The target was a YolD-like family protein from Bacillaceae.

Target sequence (residues cited without a prefix): MIPNEKRKRIQLLISESMEFHFDLSFVYLQGDHIVHFIGTVHYWNEDSGEIRIVNSFNDVVRMKLVNLIAVYIIK

Starting antibody Fv (heavy chain H:, light chain L:, each numbered sequentially): VH: QITLKESGPTLVKPTQTLTLTCTVSGFSLTRHDIHWIRQPPGKALEWLGVIRANGNKLYNAAFMSRLTITKDNSKNQVVLTMNNMDPVDTATYYCAREGLSMMIIDYWGQGTLVTVSS VL: DIQMTQSPSSLSASVGDRVTITCKASQDIDHLVAWYQQKPGKAPKLLIYDASKRHTGVPDRFSGSGYGTDFTFTISSLQPEDIATYFCQQAENLTWTFGQGTKLEIK

Predicted starting complex, target first:
């Protein structure tokens, strides 16, 4: 479970990536593996917590916010 | 007021290259993906491709050998180029804006009918 | 490619009737389907997205449901102005595909 303040910051970054089309670095749990993915947020369903991220090769990652470990801006 | 308007030739001869310009107003091309979609008379819509807000492109595999989509953000223009036109390419061509976070079209252009005939 | 197959191809109904149109995806697309209305000679108009969410300004008589591969679009009480072709679109991936459409006519 992500603390409320961290969750708010992540949601702000997700919203800004969708609106301004900049990449974020995602660190998330997939099964028992920690996975990294860099891309722009393309879809966010606030009800289900699902987000979809697209990289410059048009690869798509689908994940739930509950599996998210960290998000940060790439310079 | 959000608008998209397609412009270009309405008649093209077989083997010629079609060039259509989509001019947008009321929003920035740096904020929205723009799709090209066509509809042959009496037939289903066909997705041709997209140019993303960040400039990345993706084309329908059936058309990618002869299709190019470009844009000029400062001119509010998206350009479709399709080589080697054939009578089966006769259709109404639409440019369309993808809605933020929706993965669907929220605004369509009026469309322009392009006839490919000798 | 994800194929979208609509049924029926055409439909005649009376004002006030309940109209149902279905769309079947060739693979699981979760809830990622949109429904459009296209009146003769006009560009399509978005009605439903995410399978069941009405777009702004869309009347309550239009609704949608489904998950996975089978999706349903319903007009609860058909109105004269609903003469149009209706079609679905999958939004599961970046290479969009559309159903072939259902032409709705009023008796």
């Amino acid at each position: 479970m992500i603390p409320n303040e961290k969750r708010k910051r992540i949601q702000l970054l997700i919203s800004e990536s969708m609106e301004f089309h900049f990449d974020l670095s995602f660190v998330y749990l997939q099964g028992d593996h920690i996975v990294h993915f860099i891309g722009t947020v393309h879809y966010w369903n606030e009800d289900s917590g699902e987000i979809r991220i697209v990289n410059s090769f048009n690869d798509v990652v689908r994940m739930k916010l509950v599996n998210l470990i960290a998000v940060y801006i790439i310079k | 007021q959000i608008t998209l308007k397609e412009s270009g030739p309405t008649l093209v001869k077989p083997t010629q290259t079609l060039t259509l310009t989509c001019t947008v107003s009321g929003f920035s091309l740096t904020r929205h993906d723009i799709h090209w979609i066509r509809q042959p008379p009496g037939k289903a819509l066909e997705w041709l491709g997209v140019i993303r807000a960040n400039g990345n492109k993706l084309y329908n595999a059936a058309f990618m050998s002869r299709l190019t989509i470009t844009k000029d953000n400062s001119k509010n223009q998206v350009v479709l180029t399709m080589n080697n036109m054939d009578p089966v390419d006769t259709a109404t061509y639409y440019c369309a804006r993808e809605g933020l976070s929706m993965m669907i079209i929220d605004y369509w252009g009026q469309g322009t009918l392009v006839t490919v005939s000798s | 490619d994800i194929q979208m197959t609509q049924s029926p191809s055409s439909l005649s109904a009376s004002v006030g009737d309940r109209v149902t149109i279905t769309c079947k995806a060739s693979q699981d697309i979760d809830h990622l389907v949109a429904w459009y209305q296209q009146k003769p000679g006009k560009a399509p108009k978005l009605l439903i997205y995410d399978a069941s969410k009405r777009h702004t300004g869309v009347p309550d008589r239009f609704s949608g449901s489904g998950y996975g591969t089978d999706f349903t679009f319903t007009i609860s009480s058909l109105q004269p102005e609903d003469i149009a072709t209706y079609f679905c679109q999958q939004a599961e991936n970046l290479t969009w595909t559309f159903g072939q459409g259902t032409k709705l006519e009023i008796k």

All structures and outcomes below were computed by a structure prediction model, not measured, and real binding may differ.

## Trial 1: H:Met103

Tyrosine in place of H:Met103, in CDR-H3, ranked lower than the starting design. The methionine had rested against His42 and Tyr43 on a target strand, whereas the variant could not be placed reliably on the target. A rigid ring may have fitted this surface less well than a flexible chain.

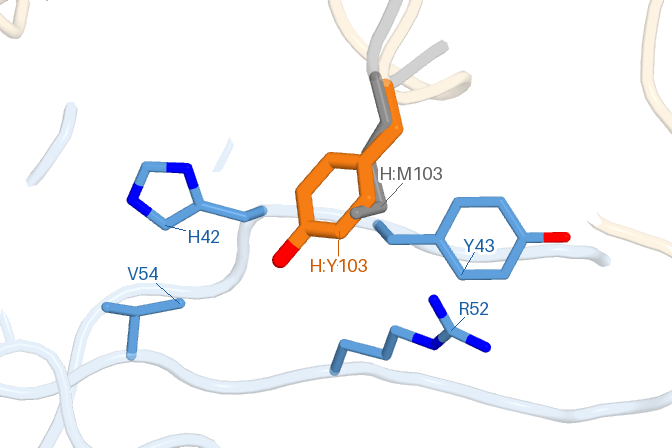
Tyrosine (orange) in place of H:Met103 (gray), with target His42, Tyr43, Arg52 and Val54 in blue. In every panel, a dashed line is a polar contact in that particular model; the text follows the consensus of the predictions, so the two can differ.

## Trial 2: H:Leu100 and H:Met103

Tryptophan in place of H:Leu100 and aspartate in place of H:Met103, both in CDR-H3, were predicted to impair binding. The leucine had only grazed target Met18 and His21, and the variant's binding geometry was uncertain. Burying a charge against His42 and Tyr43 could have been costly, as could the tryptophan's bulk.

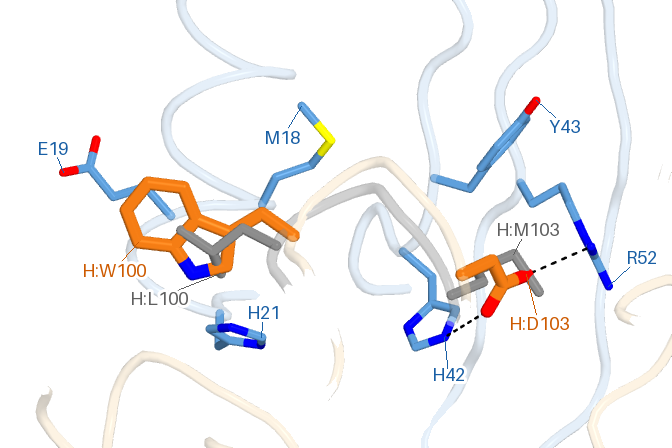
Tryptophan at H:100 and aspartate at H:103, near target Met18, His21, His42 and Tyr43.

## Trial 3: H:Ser101

Glycine in place of H:Ser101, in CDR-H3, was predicted to improve binding and gave a new running best. The serine's packing against target Met18 gave way to a hydrogen bond between the backbones of the glycine and target Trp44, and H:Arg52 gained contact with His42. Removing the side chain may have let the loop lie more comfortably along the target strand.

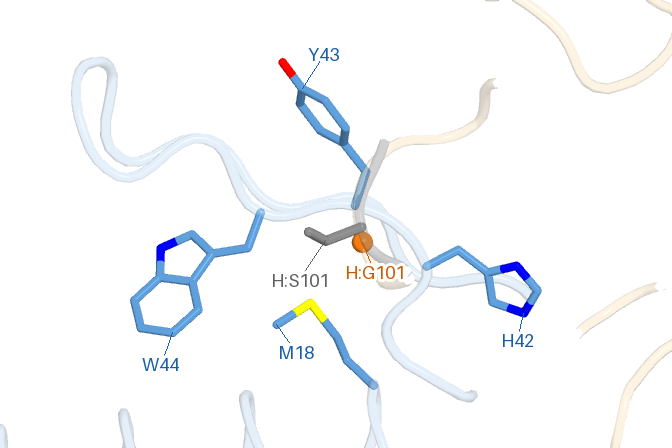
Glycine in place of H:Ser101, with target Met18, His42, Tyr43 and Trp44.

## Trial 4: H:Arg52 and L:Asn93

With tyrosine in place of H:Arg52 (CDR-H2) and serine in place of L:Asn93 (CDR-L3), the design ranked lower. Tyrosine kept the arginine's packing against target His42 but not its hydrogen bond to Asn58, and H:Met103 lost contact with target His42 and Arg52. Neither residue at L:93 engaged the target consistently, making the heavy-chain edit the likelier cause.

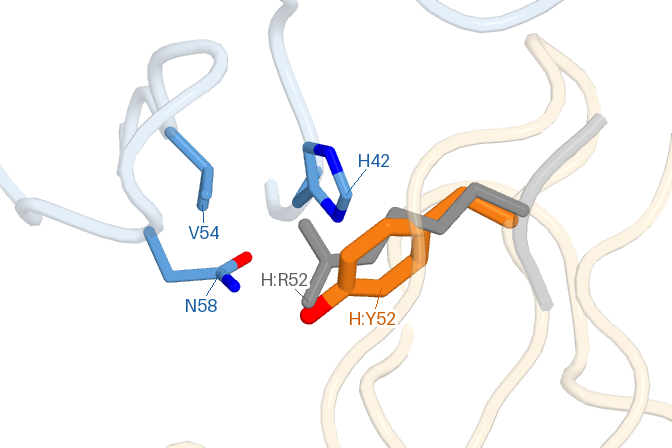
Tyrosine in place of H:Arg52, beside target His42, Val54 and Asn58.

## Trial 5: H:Arg52

Lysine in place of H:Arg52 was predicted to destabilize the complex. It preserved the charge and the hydrogen bond to target Asn58 but lost the His42 packing, while L:Leu94 parted from Val54. Arginine's flat guanidinium group apparently supplied both packing and hydrogen bonding, whereas tyrosine and lysine each supplied only one.

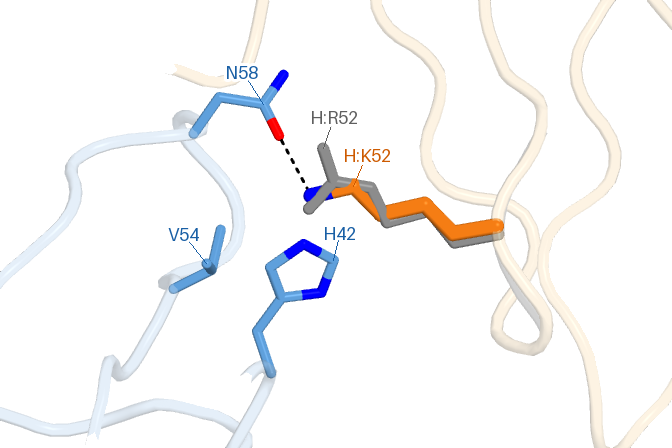
Lysine in place of H:Arg52, beside target His42, Val54 and Asn58.

## Trial 6: L:Asp50 and L:Glu92

Valine in place of L:Asp50 (CDR-L2), with aspartate in place of L:Glu92 (CDR-L3), was predicted to be severely damaging. L:Asp50 had hydrogen-bonded to target Tyr43, and L:Glu92 had formed salt bridges with target Arg52 and Arg62. Valine's side chain cannot hydrogen-bond and aspartate has less reach than glutamate, but no dependable model of the complex emerged to test either explanation.

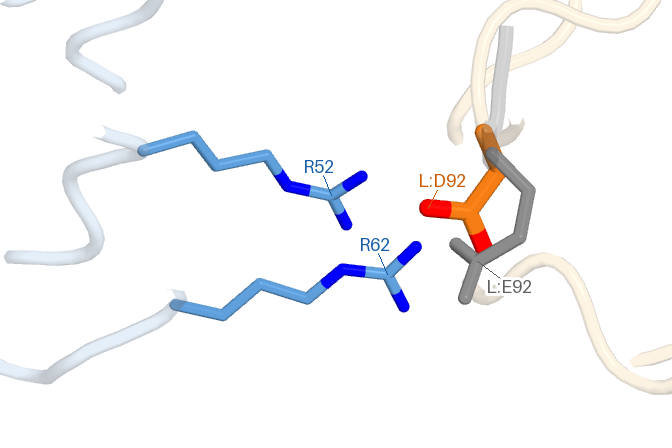
Aspartate in place of L:Glu92, overlaid on the earlier design's pose, with target Arg52 and Arg62.

## Trial 7: H:Ile105 and L:Leu32

Leucine in place of H:Ile105 (CDR-H3) and methionine in place of L:Leu32 (CDR-L1) ranked higher, and both were carried forward. L:Met32 lay against target Tyr43 and Arg52 as its predecessor had, and H:105 made no lasting target contact in either form. H:Glu98 gained a hydrogen bond to His42, while packing was lost between H:Arg52 and His42 and between H:Met103 and target Arg52. These mixed shifts did not clearly explain the gain.

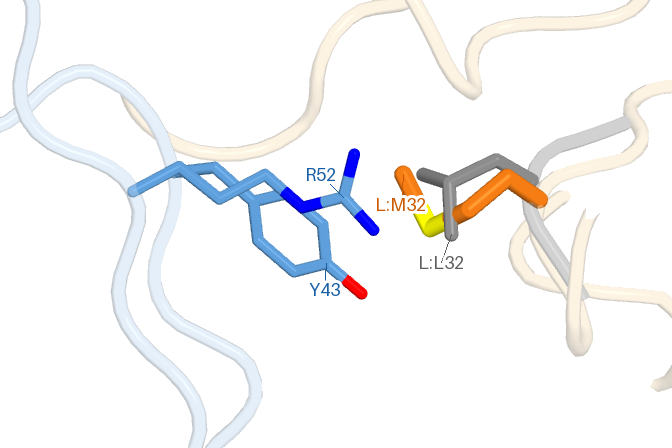
Methionine in place of L:Leu32, with target Tyr43 and Arg52.

## Trial 8: H:Asn54 and H:Leu100

Lysine in place of H:Asn54 (CDR-H2) and threonine in place of H:Leu100 were predicted to stabilize the complex, and both entered the running best. Where the asparagine had lacked a steady partner, lysine lay against target His21, formed a salt bridge with Asp23 and hydrogen-bonded to Thr40. Packing at H:100 moved from Glu19 to Met18 on the target helix. H:Arg52 regained His42, although H:Glu98 lost its bond there and L:Leu94 left Val54. The lysine's reach and charge offered a plausible explanation, but neither edit was tested alone.

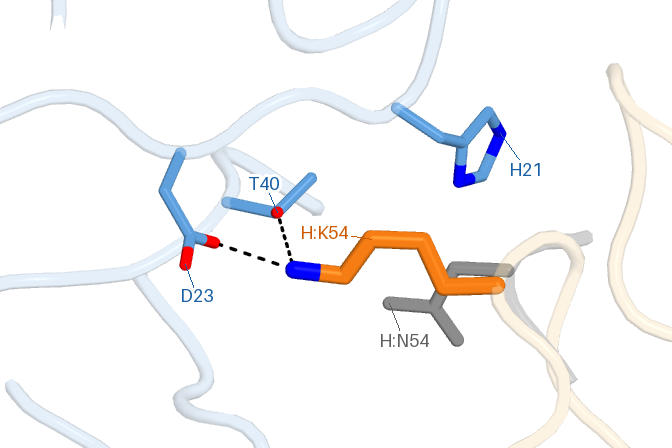
Lysine in place of H:Asn54, with target His21, Asp23 and Thr40.

## Trial 9: H:Gly101

Leucine in place of H:Gly101 ranked lower. It retained the backbone bond to Trp44 and added packing along target Val41 to Trp44. Some contacts appeared elsewhere, but H:Arg31, H:Arg52 and H:Ala53 lost their packing against Phe20, His42 and His21, respectively. The added bulk may have shifted the neighboring loops, outweighing the local gains.

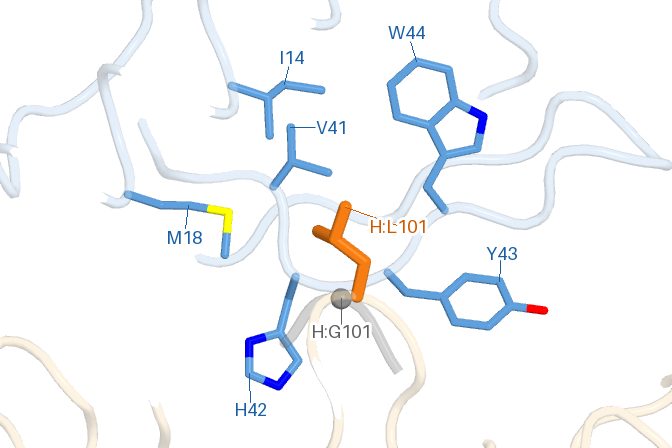
Leucine in place of H:Gly101, with target Ile14, Met18 and Val41 to Trp44.

## Trial 10: H:Lys54 and H:Gly101

Arginine in place of H:Lys54, with serine in place of H:Gly101, was predicted to impair binding greatly. Arginine reproduced the lysine's contacts, and serine touched target Met18 while keeping the Trp44 backbone bond, which therefore did not require glycine. Only the packing of H:Met103 against His42 disappeared, leaving the size of the drop unexplained.

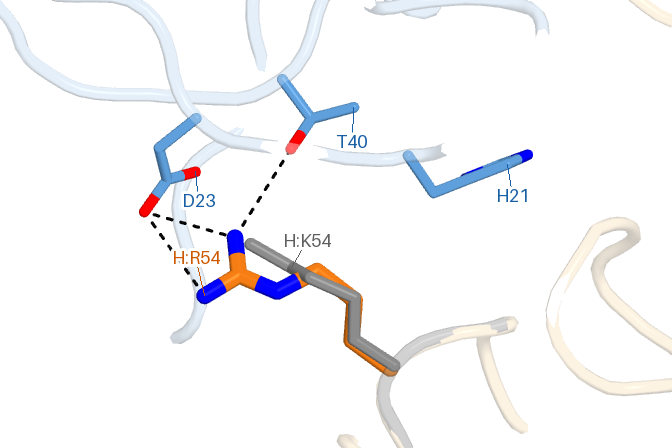
Arginine in place of H:Lys54, with target His21, Asp23 and Thr40.

## Trial 11: H:Thr30 and L:Glu92

The pairing of alanine in place of H:Thr30 (CDR-H1) and aspartate in place of L:Glu92 ranked lower. Both residues at H:30 merely brushed target Phe20 and His21. The aspartate maintained the salt bridges with target Arg52 and Arg62 and even added a backbone hydrogen bond to the latter, so the contacts did not account for the result.

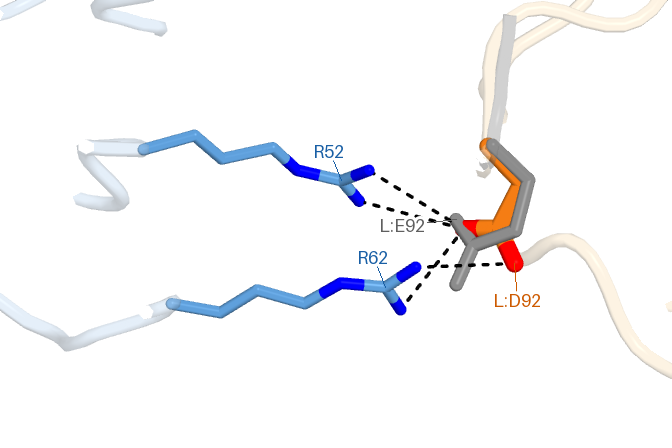
Aspartate in place of L:Glu92, with target Arg52 and Arg62.

## Trial 12: L:Lys53 and L:Leu94

Serine in place of L:Lys53 (CDR-L2) and valine in place of L:Leu94 (CDR-L3) were predicted to destabilize the complex. The lysine's hydrogen bond to target Asn45 and salt bridge with Asp47 both vanished, as might be expected for a short, neutral replacement. Valine stayed against Val60 and exchanged Asn58 for Val54, so the lost polar contacts seemed the more probable cost.

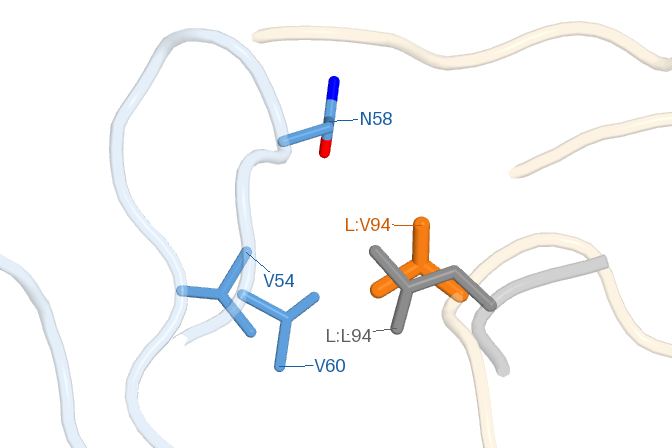
Valine in place of L:Leu94, with target Val54, Asn58 and Val60.

## Trial 13: H:Asn56 and H:Leu58

With arginine in place of H:Asn56 and asparagine in place of H:Leu58, both in CDR-H2, the design ranked far lower. The edited positions kept their respective partners, target Ser56 and Asn58. However, H:Lys54 lost its bonds to Asp23 and Thr40, and H:Lys57 its backbone bond to target Asn58, suggesting that the edits had disturbed the surrounding loop.

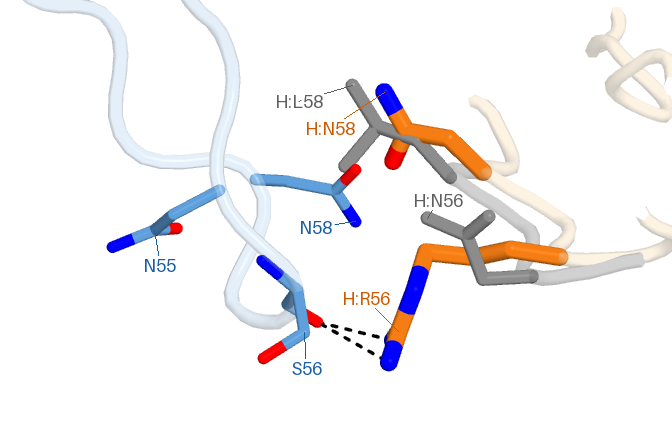
Arginine at H:56 and asparagine at H:58, with target Asn55, Ser56 and Asn58.

## Trial 14: H:Arg52 and H:Lys54

Tyrosine in place of H:Arg52 and arginine in place of H:Lys54 were predicted to be highly damaging. Tyrosine again forfeited the hydrogen bond to target Asn58, while H:Asn56 released the Ser56 backbone and H:Met103 left His42. H:Arg54 matched the lysine's contacts, yet both variants carrying it fell sharply, hinting at a cost those contacts did not reveal.

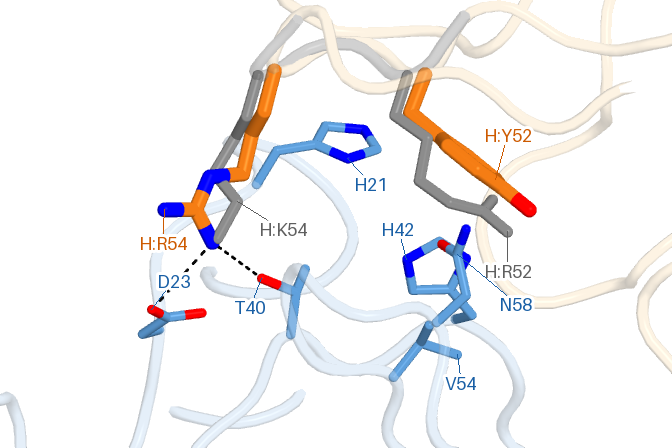
Tyrosine at H:52 and arginine at H:54, with target His21, Asp23, Thr40, His42 and Asn58.

## Trial 15: H:Arg31 and L:Asp30

Serine in place of H:Arg31 (CDR-H1), with arginine in place of L:Asp30 (CDR-L1), ranked much lower. Serine kept the backbone bond to target His21 but lost the Glu19 salt bridge and Phe20 packing. The charge reversal at L:30 turned a repulsion from Glu50 into a salt bridge, but sacrificed the one with Arg62 and set a positive charge beside target Arg52 and Arg62. Either edit could have contributed.

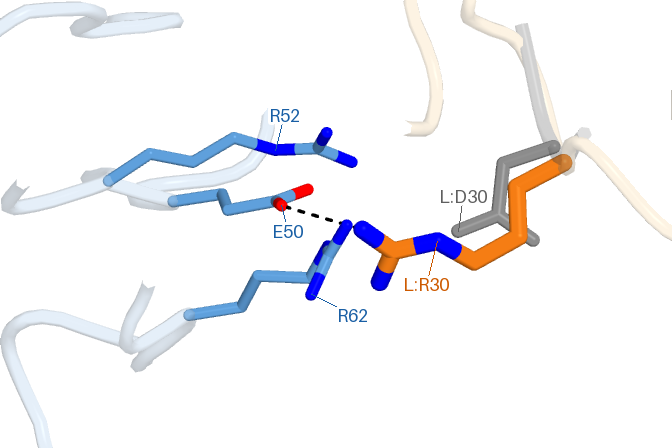
Arginine in place of L:Asp30, with target Glu50, Arg52 and Arg62.

## Trial 16: H:Glu98 and H:Met102

Histidine in place of H:Glu98 and leucine in place of H:Met102, both in CDR-H3, were predicted to impair binding. The glutamate's marginal contact with target His42 disappeared, while H:102 remained at the fringe of His42 and Tyr43. Such small differences gave no clear explanation.

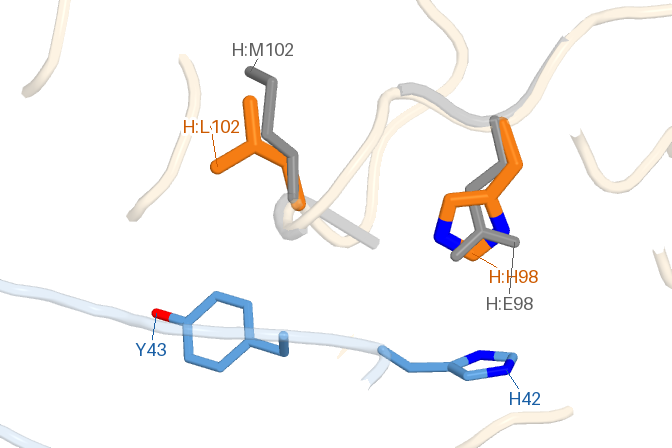
Histidine at H:98 and leucine at H:102, with target His42 and Tyr43.

## Trial 17: H:Met102

Leucine in place of H:Met102 alone was predicted to be tolerated, ranking about level with the running best, and was not carried forward. Like methionine, it only skimmed target His42 and Tyr43, and contacts elsewhere were both gained and lost. This pointed to the histidine at H:98 as the liability in the previous trial.

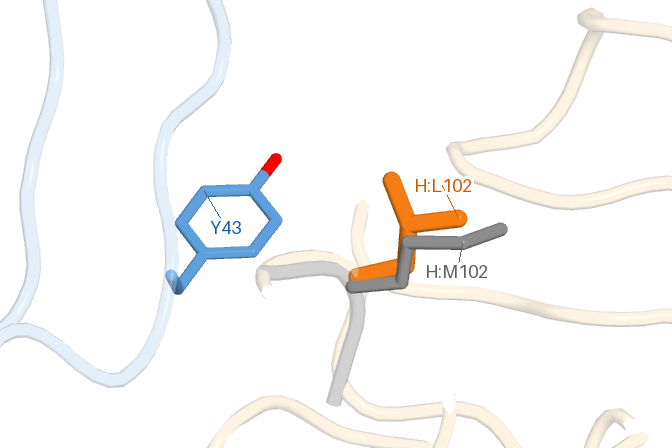
Leucine in place of H:Met102, near target Tyr43.

## Trial 18: H:Leu58

Tryptophan in place of H:Leu58, in CDR-H2, ranked lower. Both side chains leaned on target Asn58, so the larger ring found no new partner, although the contacts showed no specific reason for the decline.

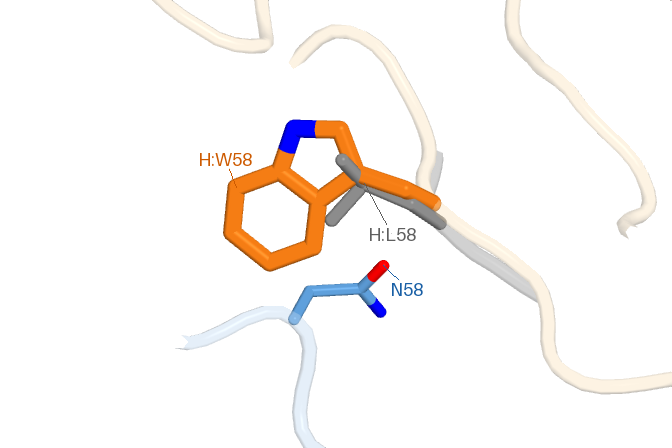
Tryptophan in place of H:Leu58, beside target Asn58.

## Final design and target preferences

The best design overall came from trial 8 and ranked far higher than the start, with a confidently predicted interface. It carried H:Lys54, H:Thr100, H:Gly101, H:Leu105 and L:Met32.

Final sequence: VH: QITLKESGPTLVKPTQTLTLTCTVSGFSLTRHDIHWIRQPPGKALEWLGVIRAKGNKLYNAAFMSRLTITKDNSKNQVVLTMNNMDPVDTATYYCAREGTGMMILDYWGQGTLVTVSS VL: DIQMTQSPSSLSASVGDRVTITCKASQDIDHMVAWYQQKPGKAPKLLIYDASKRHTGVPDRFSGSGYGTDFTFTISSLQPEDIATYFCQQAENLTWTFGQGTKLEIK

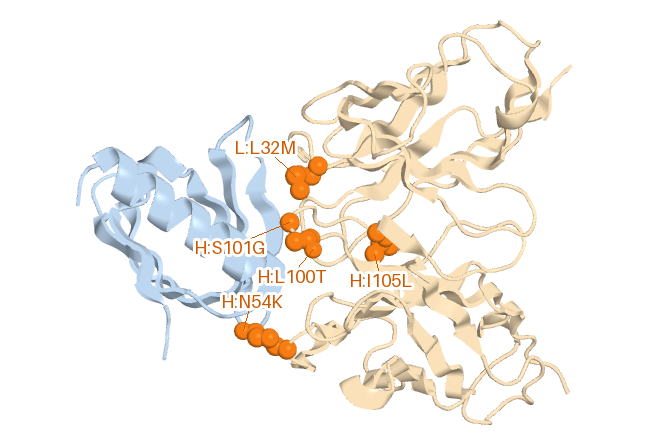
The final complex, with the target in pale blue, the binder in pale orange and side chains that differ from the start as orange spheres.

In the heavy chain, the predictions favored glycine at H:101 against the target's Trp44 backbone and a flexible, nonpolar methionine at H:103 over His42 and Tyr43. They also favored long, basic side chains: H:Arg31 for Glu19 and Phe20, H:Arg52 for His42 and Asn58, and H:Lys54 for His21, Asp23 and Thr40. Leucine suited H:58, beside target Asn58.

In the light chain, the favored design set acidic L:Asp30 and L:Glu92 against the target's Arg52 and Arg62 patch, and basic L:Lys53 against Asp47. It surrounded Tyr43 with hydrogen bonds from L:His31 and L:Asp50 and packing from L:Met32, and covered Val60 with nonpolar L:Leu94. Many of these preferences rested on paired edits or on contacts alone.

The predictions disfavored added bulk at H:101 or H:58, tyrosine at H:103, lysine at H:52 and, by inference, histidine at H:98. They also weighed against pairs of edits that removed salt bridges or included the seemingly conservative arginine at H:54 or aspartate at L:92, suggesting that this target called for a particular side-chain length and shape as well as a matching charge.